User: The target is an aminopeptidase from Gammaproteobacteria.

Target sequence: MKSPAKARKDKEKVIDEVWTDERIKEFLGTITPSQAGTKFPGDHDFYVLLRAYQAMRLEDFEKFLGYFKDDGGNLEARNGRDQTLKSFIRSHRKSQPFIDALDSAIAN

Starting minibinder: MSREELIEKLTEKMYEVAKELKAQGVPLDPPVKFLLASEMVHELEAFDAEPNESLWREMEKIVEEIVKKVEEEQ

Co-folded model of the target and the binder:
């Protein structure tokens, strides 16, 4: 008996998977280490932003930031080391467009 | 160093971190697993990776395996 995953391994991966708005919005409900009622350091909103950043292509992240702001999210939320997401990702090689998106979302 | 070599190094590092946390009485619960996975992703993105859900899920799986091993070791 072979697993369904093995039977489908030879299929071509869709090169450009487009995320639906619903999938993007699901990240607003991310369960994070710093949810209300926990003692973990850092803001819940920081970890929501981090999870989205680590998961999303730029286009999707830009849409996410719009939804996040509309939901009342704090774009300048900080982790337990007092870093915003912008500060945290500055060292990432391919982060500059995402930093630009964050700056744009903050300014508007 | 290759990306695969970095993942192996990070896996070993997270395993040692998990053992240390357990020895200090910190439960290896979902918040801790989230942080270990995100730390692995963070290091890969500093190295050369792009943000990618598949990568995040791959690191999450590695962390689940790490925690399982640590919990079994007593």
């Amino acid at each position: 008996m072979k697993s369904p995953a093995k039977a489908r391994k030879d299929k071509e991966k869709v090169i450009d998977e487009v995320w639906t708005d619903e999938r993007i919005k699901e990240f607003l409900g991310t369960i994070t280490p710093s949810q209300a009622g926990t003692k973990f350091p850092g803001d819940h909103d920081f970890y929501v932003l981090l999870r989205a950043y680590q998961a999303m292509r730029l286009e999707d992240f830009e849409k996410f930031l719009g939804y996040f702001k509309d939901d009342g999210g704090n774009l300048e939320a900080r982790n337990g080391r007092d870093q915003t997401l912008k500060s945290f990702i500055r060292s990432h090689r391919k982060s500059q467009p995402f930093i630009d998106a964050l700056d744009s979302a903050i300014a508007n | 160093m290759s990306r695969e070599e970095l993942i192996e190094k990070l896996t070993e590092k997270m395993y040692e971190v998990a053992k240390e946390l357990k020895a200090q009485g910190v439960p290896l619960d979902p918040p801790v697993k989230f942080l270990l996975a995100s730390e692995m992703v963070h290091e890969l993105e500093a190295f050369d990776a792009e943000p990618n859900e598949s990568l995040w899920r791959e690191m999450e799986k590695i962390v689940e395996e790490i925690v399982k091993k640590v919990e079994e070791e007593q």

All structures and outcomes here are model predictions, untested by experiment.

Round one is Ala46Ser+Glu50Gln+Arg57Asp. Binder Ala46 grazes target Ser91, His92 and Arg93, Glu50 salt-bridges target Lys94, and Arg57 lies near the like-charged target Arg51. What happens?

Model: Computed binding goes down, so the starting design remains the reference. No reliable pose emerges. Losing the salt bridge may outweigh any relief of repulsion, but the mutations can't be separated.

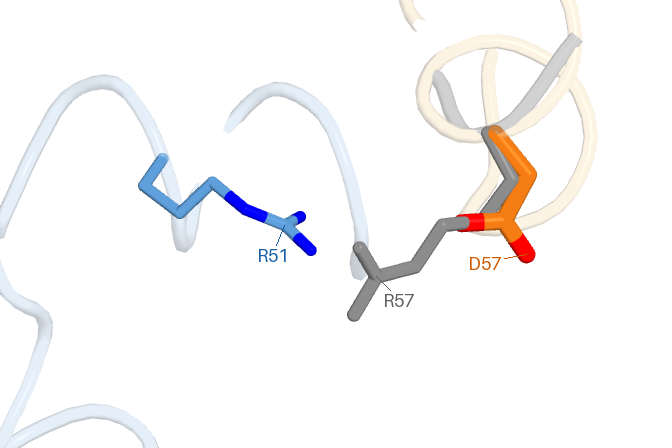
Arg57Asp near target Arg51, overlaid on the earlier pose, with old side chains gray, new ones orange and target residues blue. The close-ups each come from a single predicted structure, whose polar contacts are dashed; a bond that most other predictions lack is treated as absent in the text.

User: What about Leu21Phe, in the binder's first helix? Leu21 has no lasting target contact.

Model: It is expected to enhance affinity and becomes the reference. Phe21 also stays off the target, but binder Val32 now packs against target Phe40, suggesting an indirect effect.

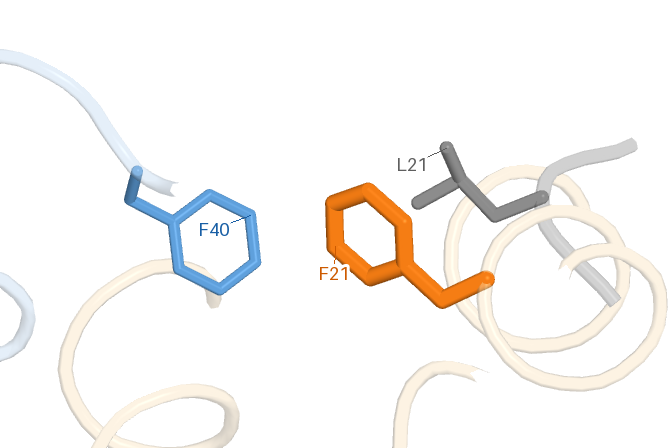
Leu21Phe with target Phe40.

User: Next is Val26Glu+Glu50Asp+Glu53Asn. Val26 brushes target Phe40, and Glu50 rests on target Lys94. Glu53 packs against target Trp19 and Ala55, salt-bridges Arg51 and makes a backbone hydrogen bond with Ala55.

Model: Computed binding falls sharply. The binder shifts, Asp50 loses contact, and Glu26 and Asn53 only skim target Ala36 and Gln54, respectively. Shortening side chains 50 and 53 and removing the charge at 53 plausibly loosens this region.

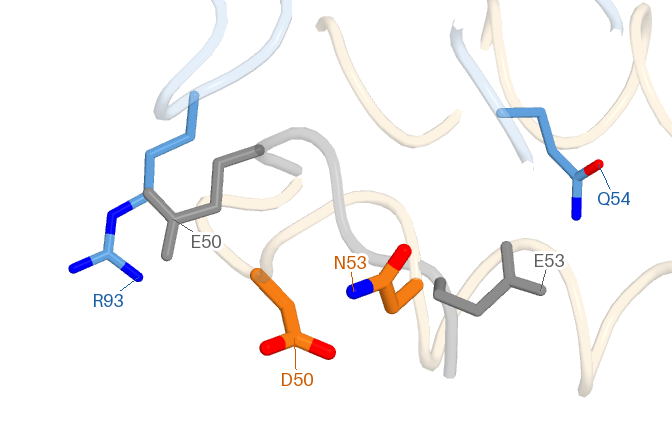
Glu53Asn and Glu50Asp with target Gln54 and Arg93, the old binder overlaid on the new pose.

User: And Val26Ile, at that same loop position beside target Phe40?

Model: This is expected to reduce affinity. Ile26 makes no stable contact, and binder Glu45 loses its backbone hydrogen bond to target Arg93. The contacts don't reveal how these are linked.

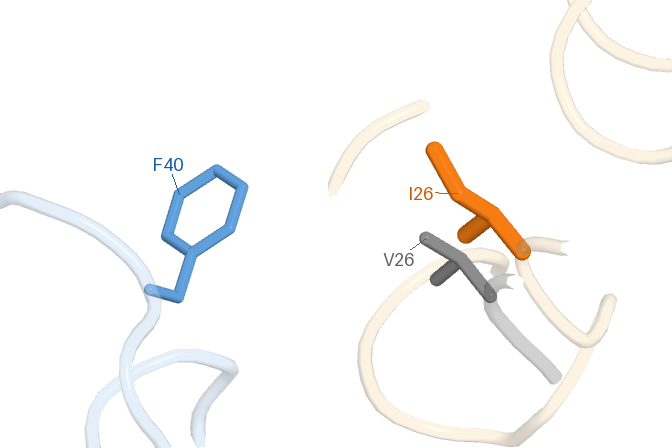
Val26Ile with target Phe40.

User: How does Pro31Asp+Val32Ile+His42Asn fare, in the second helix? Pro31 lies against target Pro33 and Thr38, and Val32 against Phe40. His42 packs against target Phe88 and His92, hydrogen-bonding to the latter.

Model: Computed binding drops steeply, with no dependable pose. Aspartate may suit the largely nonpolar patch poorly, though either other mutation could contribute.

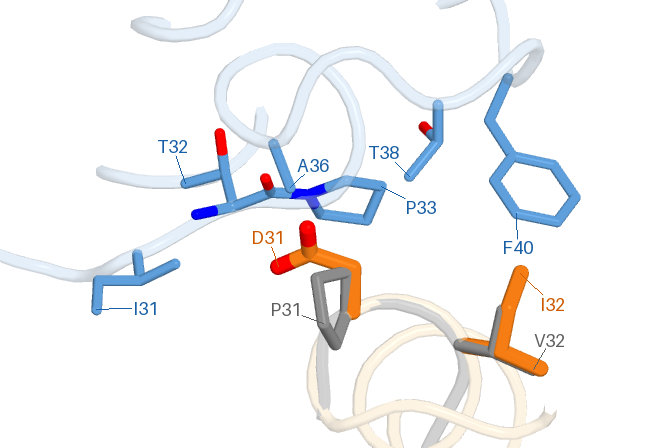
Pro31Asp and Val32Ile near target Pro33, Thr38 and Phe40, overlaid on the earlier pose.

User: Consider Ala46Tyr+Phe47Trp+Glu53Asp. Ala46 skims the target's His92 loop, Phe47 has a backbone hydrogen bond to target Arg93, and Glu53 meets target Trp19, Arg51 and Ala55.

Model: A large reduction in affinity is expected. Tyr46 hardly engages, and the Arg93 bonds from binder positions 45 and 47 disappear. Asp53 keeps Ala55 and salt-bridges target Arg23 and Arg51, but misses Trp19. Charge pairing apparently can't make up for these losses.

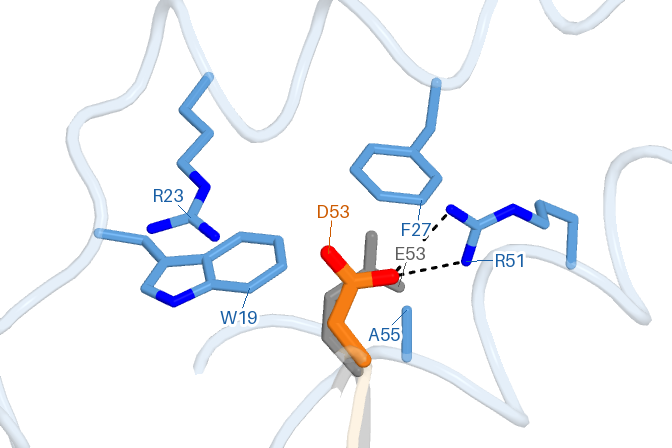
Glu53Asp with target Trp19, Arg23, Arg51 and Ala55.

User: What does His42Ser do alone, replacing the ring that meets target Phe88 and His92?

Model: Computed binding goes down a long way. Ser42 keeps the Phe88 contact and the hydrogen bond, but no longer packs against His92, and binder Val32 leaves target Phe40. Serine probably fills this site too poorly.

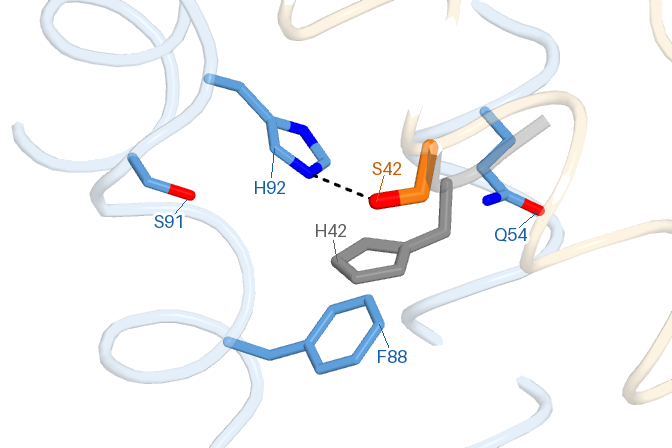
His42Ser with target Phe88 and His92.

User: And Val32Phe+His42Ser+Asn52Thr? Besides His42, that changes Val32, against target Phe40, and Asn52, whose backbone hydrogen-bonds to that of target Gln54.

Model: Affinity is expected to fall greatly, and the placement is uncertain. His42Ser is costly by itself, so this says little about the other two.

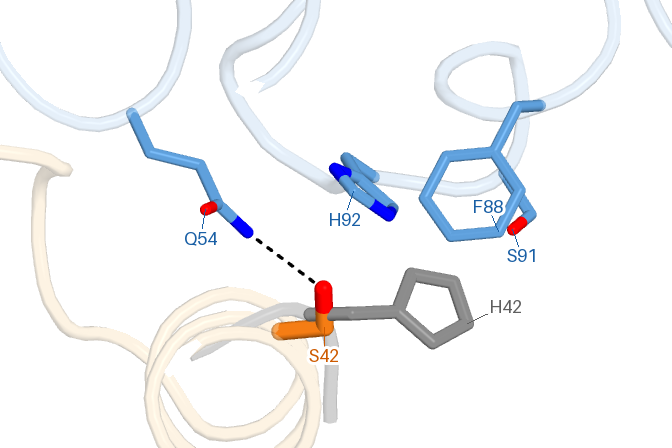
His42Ser with target Gln54, Phe88, Ser91 and His92.

User: Arg57Trp removes the positive charge near target Arg51. What follows?

Model: Computed binding plunges, leaving no trustworthy pose. The contacts don't explain it. Arginine may support the binder's third helix, perhaps by pairing with its own nearby glutamates.

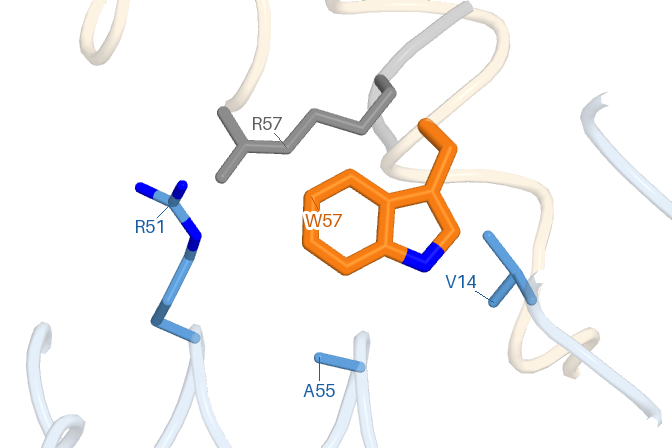
Arg57Trp with target Val14, Arg51 and Ala55.

User: Now Leu35Val+Pro51Met+Glu53Met. Leu35 touches target Pro33 and Phe40, Pro51 nestles against target Tyr53, Gln54 and Phe98, and Glu53 bridges to target Arg51.

Model: Together they are expected to reduce affinity substantially. The binder moves: Val35 adds target Tyr47, but Met51 loses contact and Met53 ends up by target Arg8, Lys9 and Lys11. Proline's rigidity and glutamate's charge may both help seat this segment.

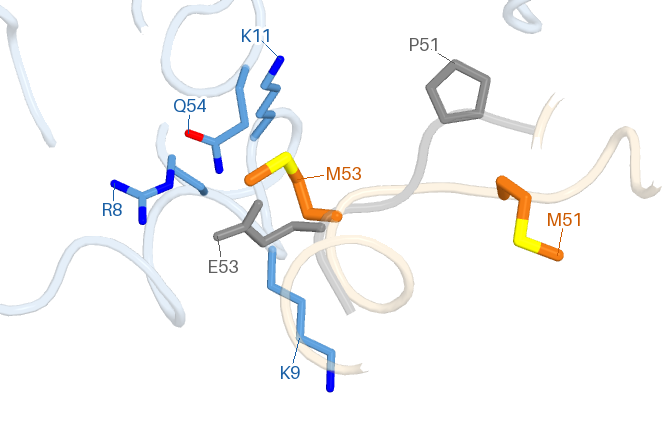
Glu53Met and Pro51Met with target Arg8, Lys9, Lys11 and Gln54, the old binder overlaid on the new pose.

User: What of Asp48Arg+Pro51Phe+Asn52Gln? Asp48 lightly touches target Arg93 and Lys94, Pro51 sits by target Tyr53 and Phe98, and Asn52 pairs backbones with target Gln54.

Model: Computed binding is much lower, and no convincing pose forms. Arg48 could repel its positive neighbours, and replacing proline could reshape the loop.

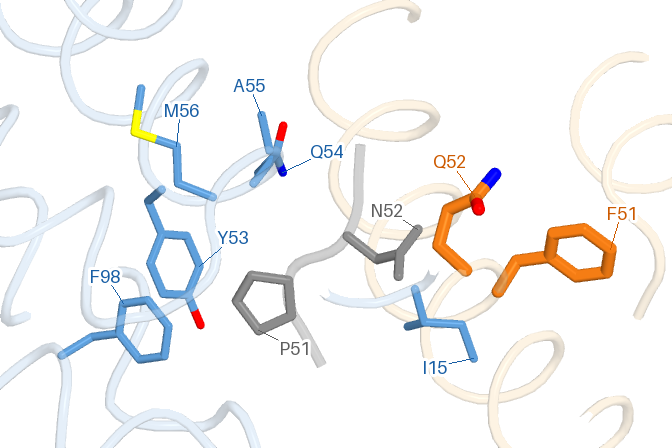
Pro51Phe and Asn52Gln near target Tyr53, Gln54 and Phe98, overlaid on the earlier pose.

User: Take Pro31Tyr+Val41Phe+Phe47Gln. Pro31 contacts target Pro33 and Thr38, Val41 leans on target Gln54, and Phe47 bonds to target Arg93.

Model: Expected affinity falls markedly, without a credible pose. The two added rings might crowd the second helix's binding face.

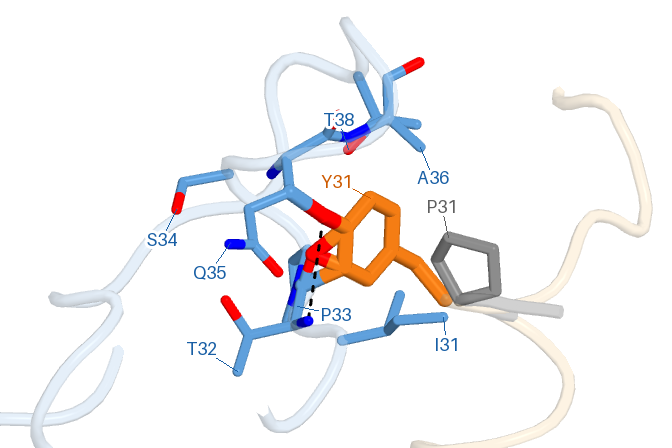
Pro31Tyr with target residues including Pro33 and Thr38.

User: And Asp48Glu+Asn52Glu+Arg57Gln? The old residues sit by target Arg93 and Lys94, Gln54, and Arg51, respectively.

Model: Down goes computed binding, by a wide margin, with the pose unresolved. The cause is unclear, though here too removing Arg57 brings no rescue.

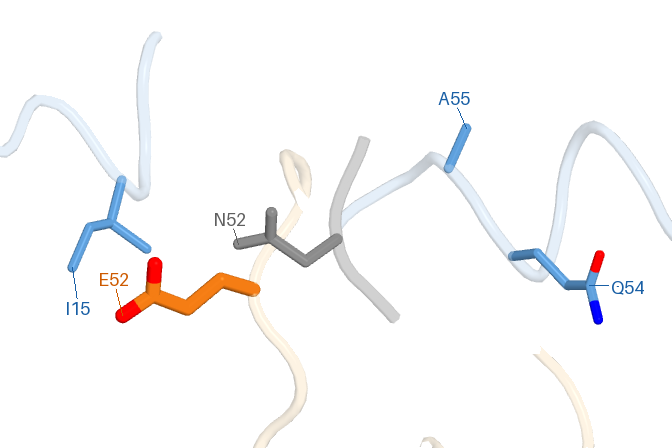
Asn52Glu with target Ile15, Gln54 and Ala55, overlaid on the earlier pose.

User: What about Glu53Val alone, where glutamate meets target Trp19, Arg51 and Ala55?

Model: It is expected to reduce affinity severely, and the binder has no clear placement. Together with the asparagine, aspartate and methionine variants, this suggests the site needs both reach and negative charge.

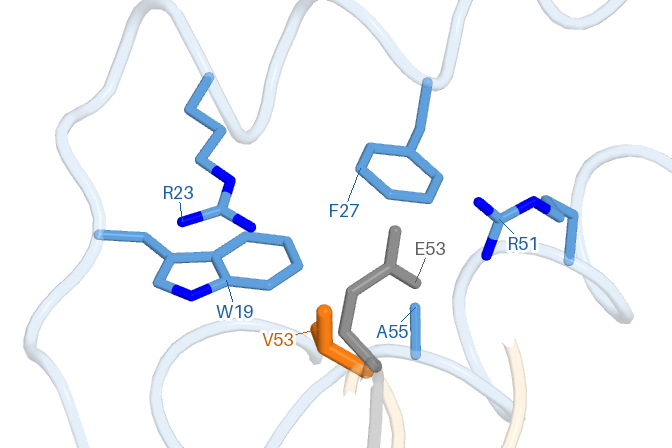
Glu53Val with target Trp19, Arg51 and Ala55, overlaid on the earlier pose.

User: Next, Phe21Val+Glu45Leu+Ala46Leu. Phe21 is off the interface, and Ala46 grazes the target's His92 loop. Glu45 packs against target Tyr53 and His92, and hydrogen-bonds to His92 and the Arg93 backbone.

Model: Computed binding goes up strongly, making this the reference. Val21 stays off the target, Leu45 packs against target Tyr53 and His92, and Leu46 against Ser91 and His92. Binder Leu35 gains target Tyr47, while His42 stops packing against His92 but keeps its hydrogen bond. Nonpolar coverage around His92 probably outweighs Glu45's lost bonds, although no mutation is isolated.

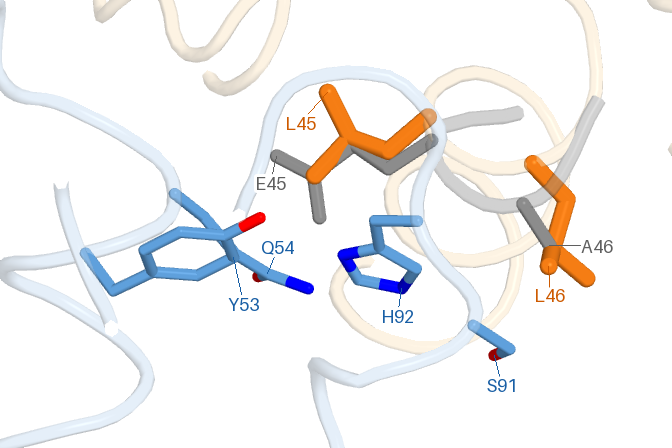
Glu45Leu and Ala46Leu with target Tyr53, Ser91 and His92.

User: How about Val32Trp, where valine rests on target Phe40?

Model: Reduced affinity is expected. Trp32 holds no consistent target contact, perhaps because its ring is too large to settle where valine fits.

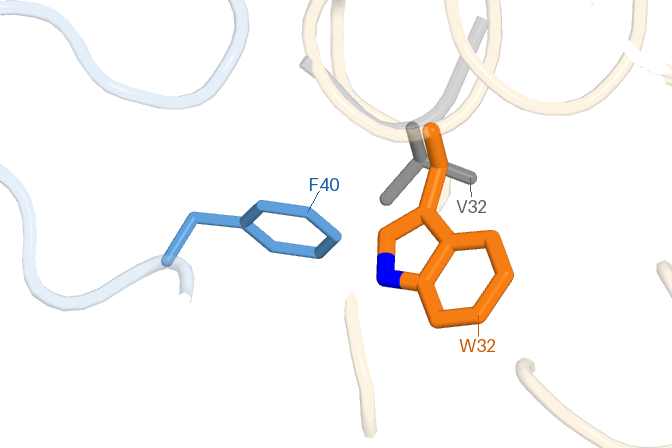
Val32Trp with target Phe40.

User: And Asn52Phe, at the backbone pairing with target Gln54?

Model: Computed binding goes down heavily, although Phe52 keeps that bond and adds packing against target Val14. The contacts don't account for the loss. Asparagine may favor the turn leading into the third helix.

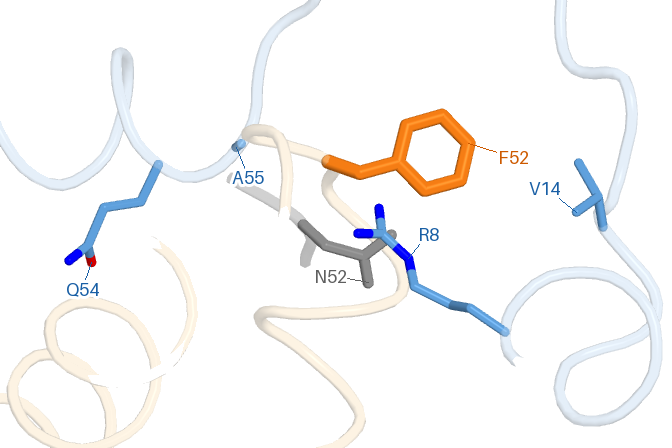
Asn52Phe with target Arg8, Val14, Gln54 and Ala55.

User: Which design comes out best, and what does this target want?

Model: The best carries Leu21Val+Glu45Leu+Ala46Leu relative to the start, with a confidently modelled interface and much stronger predicted binding.

Final sequence: MSREELIEKLTEKMYEVAKEVKAQGVPLDPPVKFLLASEMVHELLLFDAEPNESLWREMEKIVEEIVKKVEEEQ

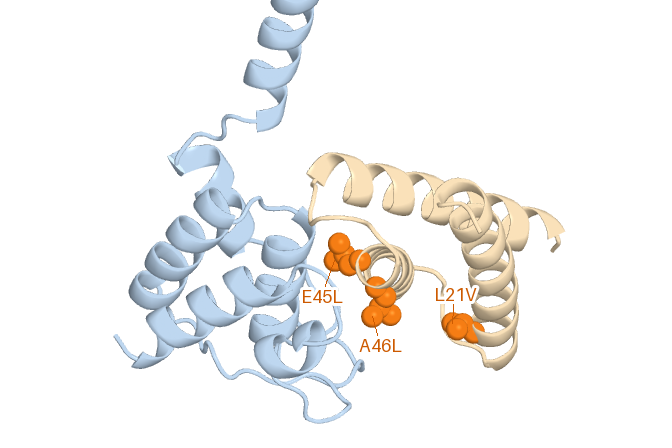
The final complex, with the target pale blue, the binder pale orange and side chains that differ from the start as orange spheres.

The predictions favor nonpolar packing along the binder's second helix. Pro31, Val32, Phe34 and Leu35 cover the target's Pro33, Phe40 and Tyr47 patch, with compact valine preferred to tryptophan at 32. The leucines at 45 and 46, introduced together, surround target His92, while binder His42 hydrogen-bonds to it and packs against target Phe88.

Beyond that helix, they favor keeping binder Glu50 by target Lys94, Pro51 against target Tyr53 and Phe98, and Asn52 in the turn. Target Gln54 is held by binder Ser38, Val41, Pro51, Asn52 and Trp56. Binder position 53 appears to need glutamate, long enough to pack against target Trp19 and charged to pair with Arg23 and Arg51.

They disfavor shrinking binder His42, replacing Glu53, or putting large rings at 32, 52 or 57. Arg57 is best kept despite its positive neighbours, since every variant lacking it has lower computed binding.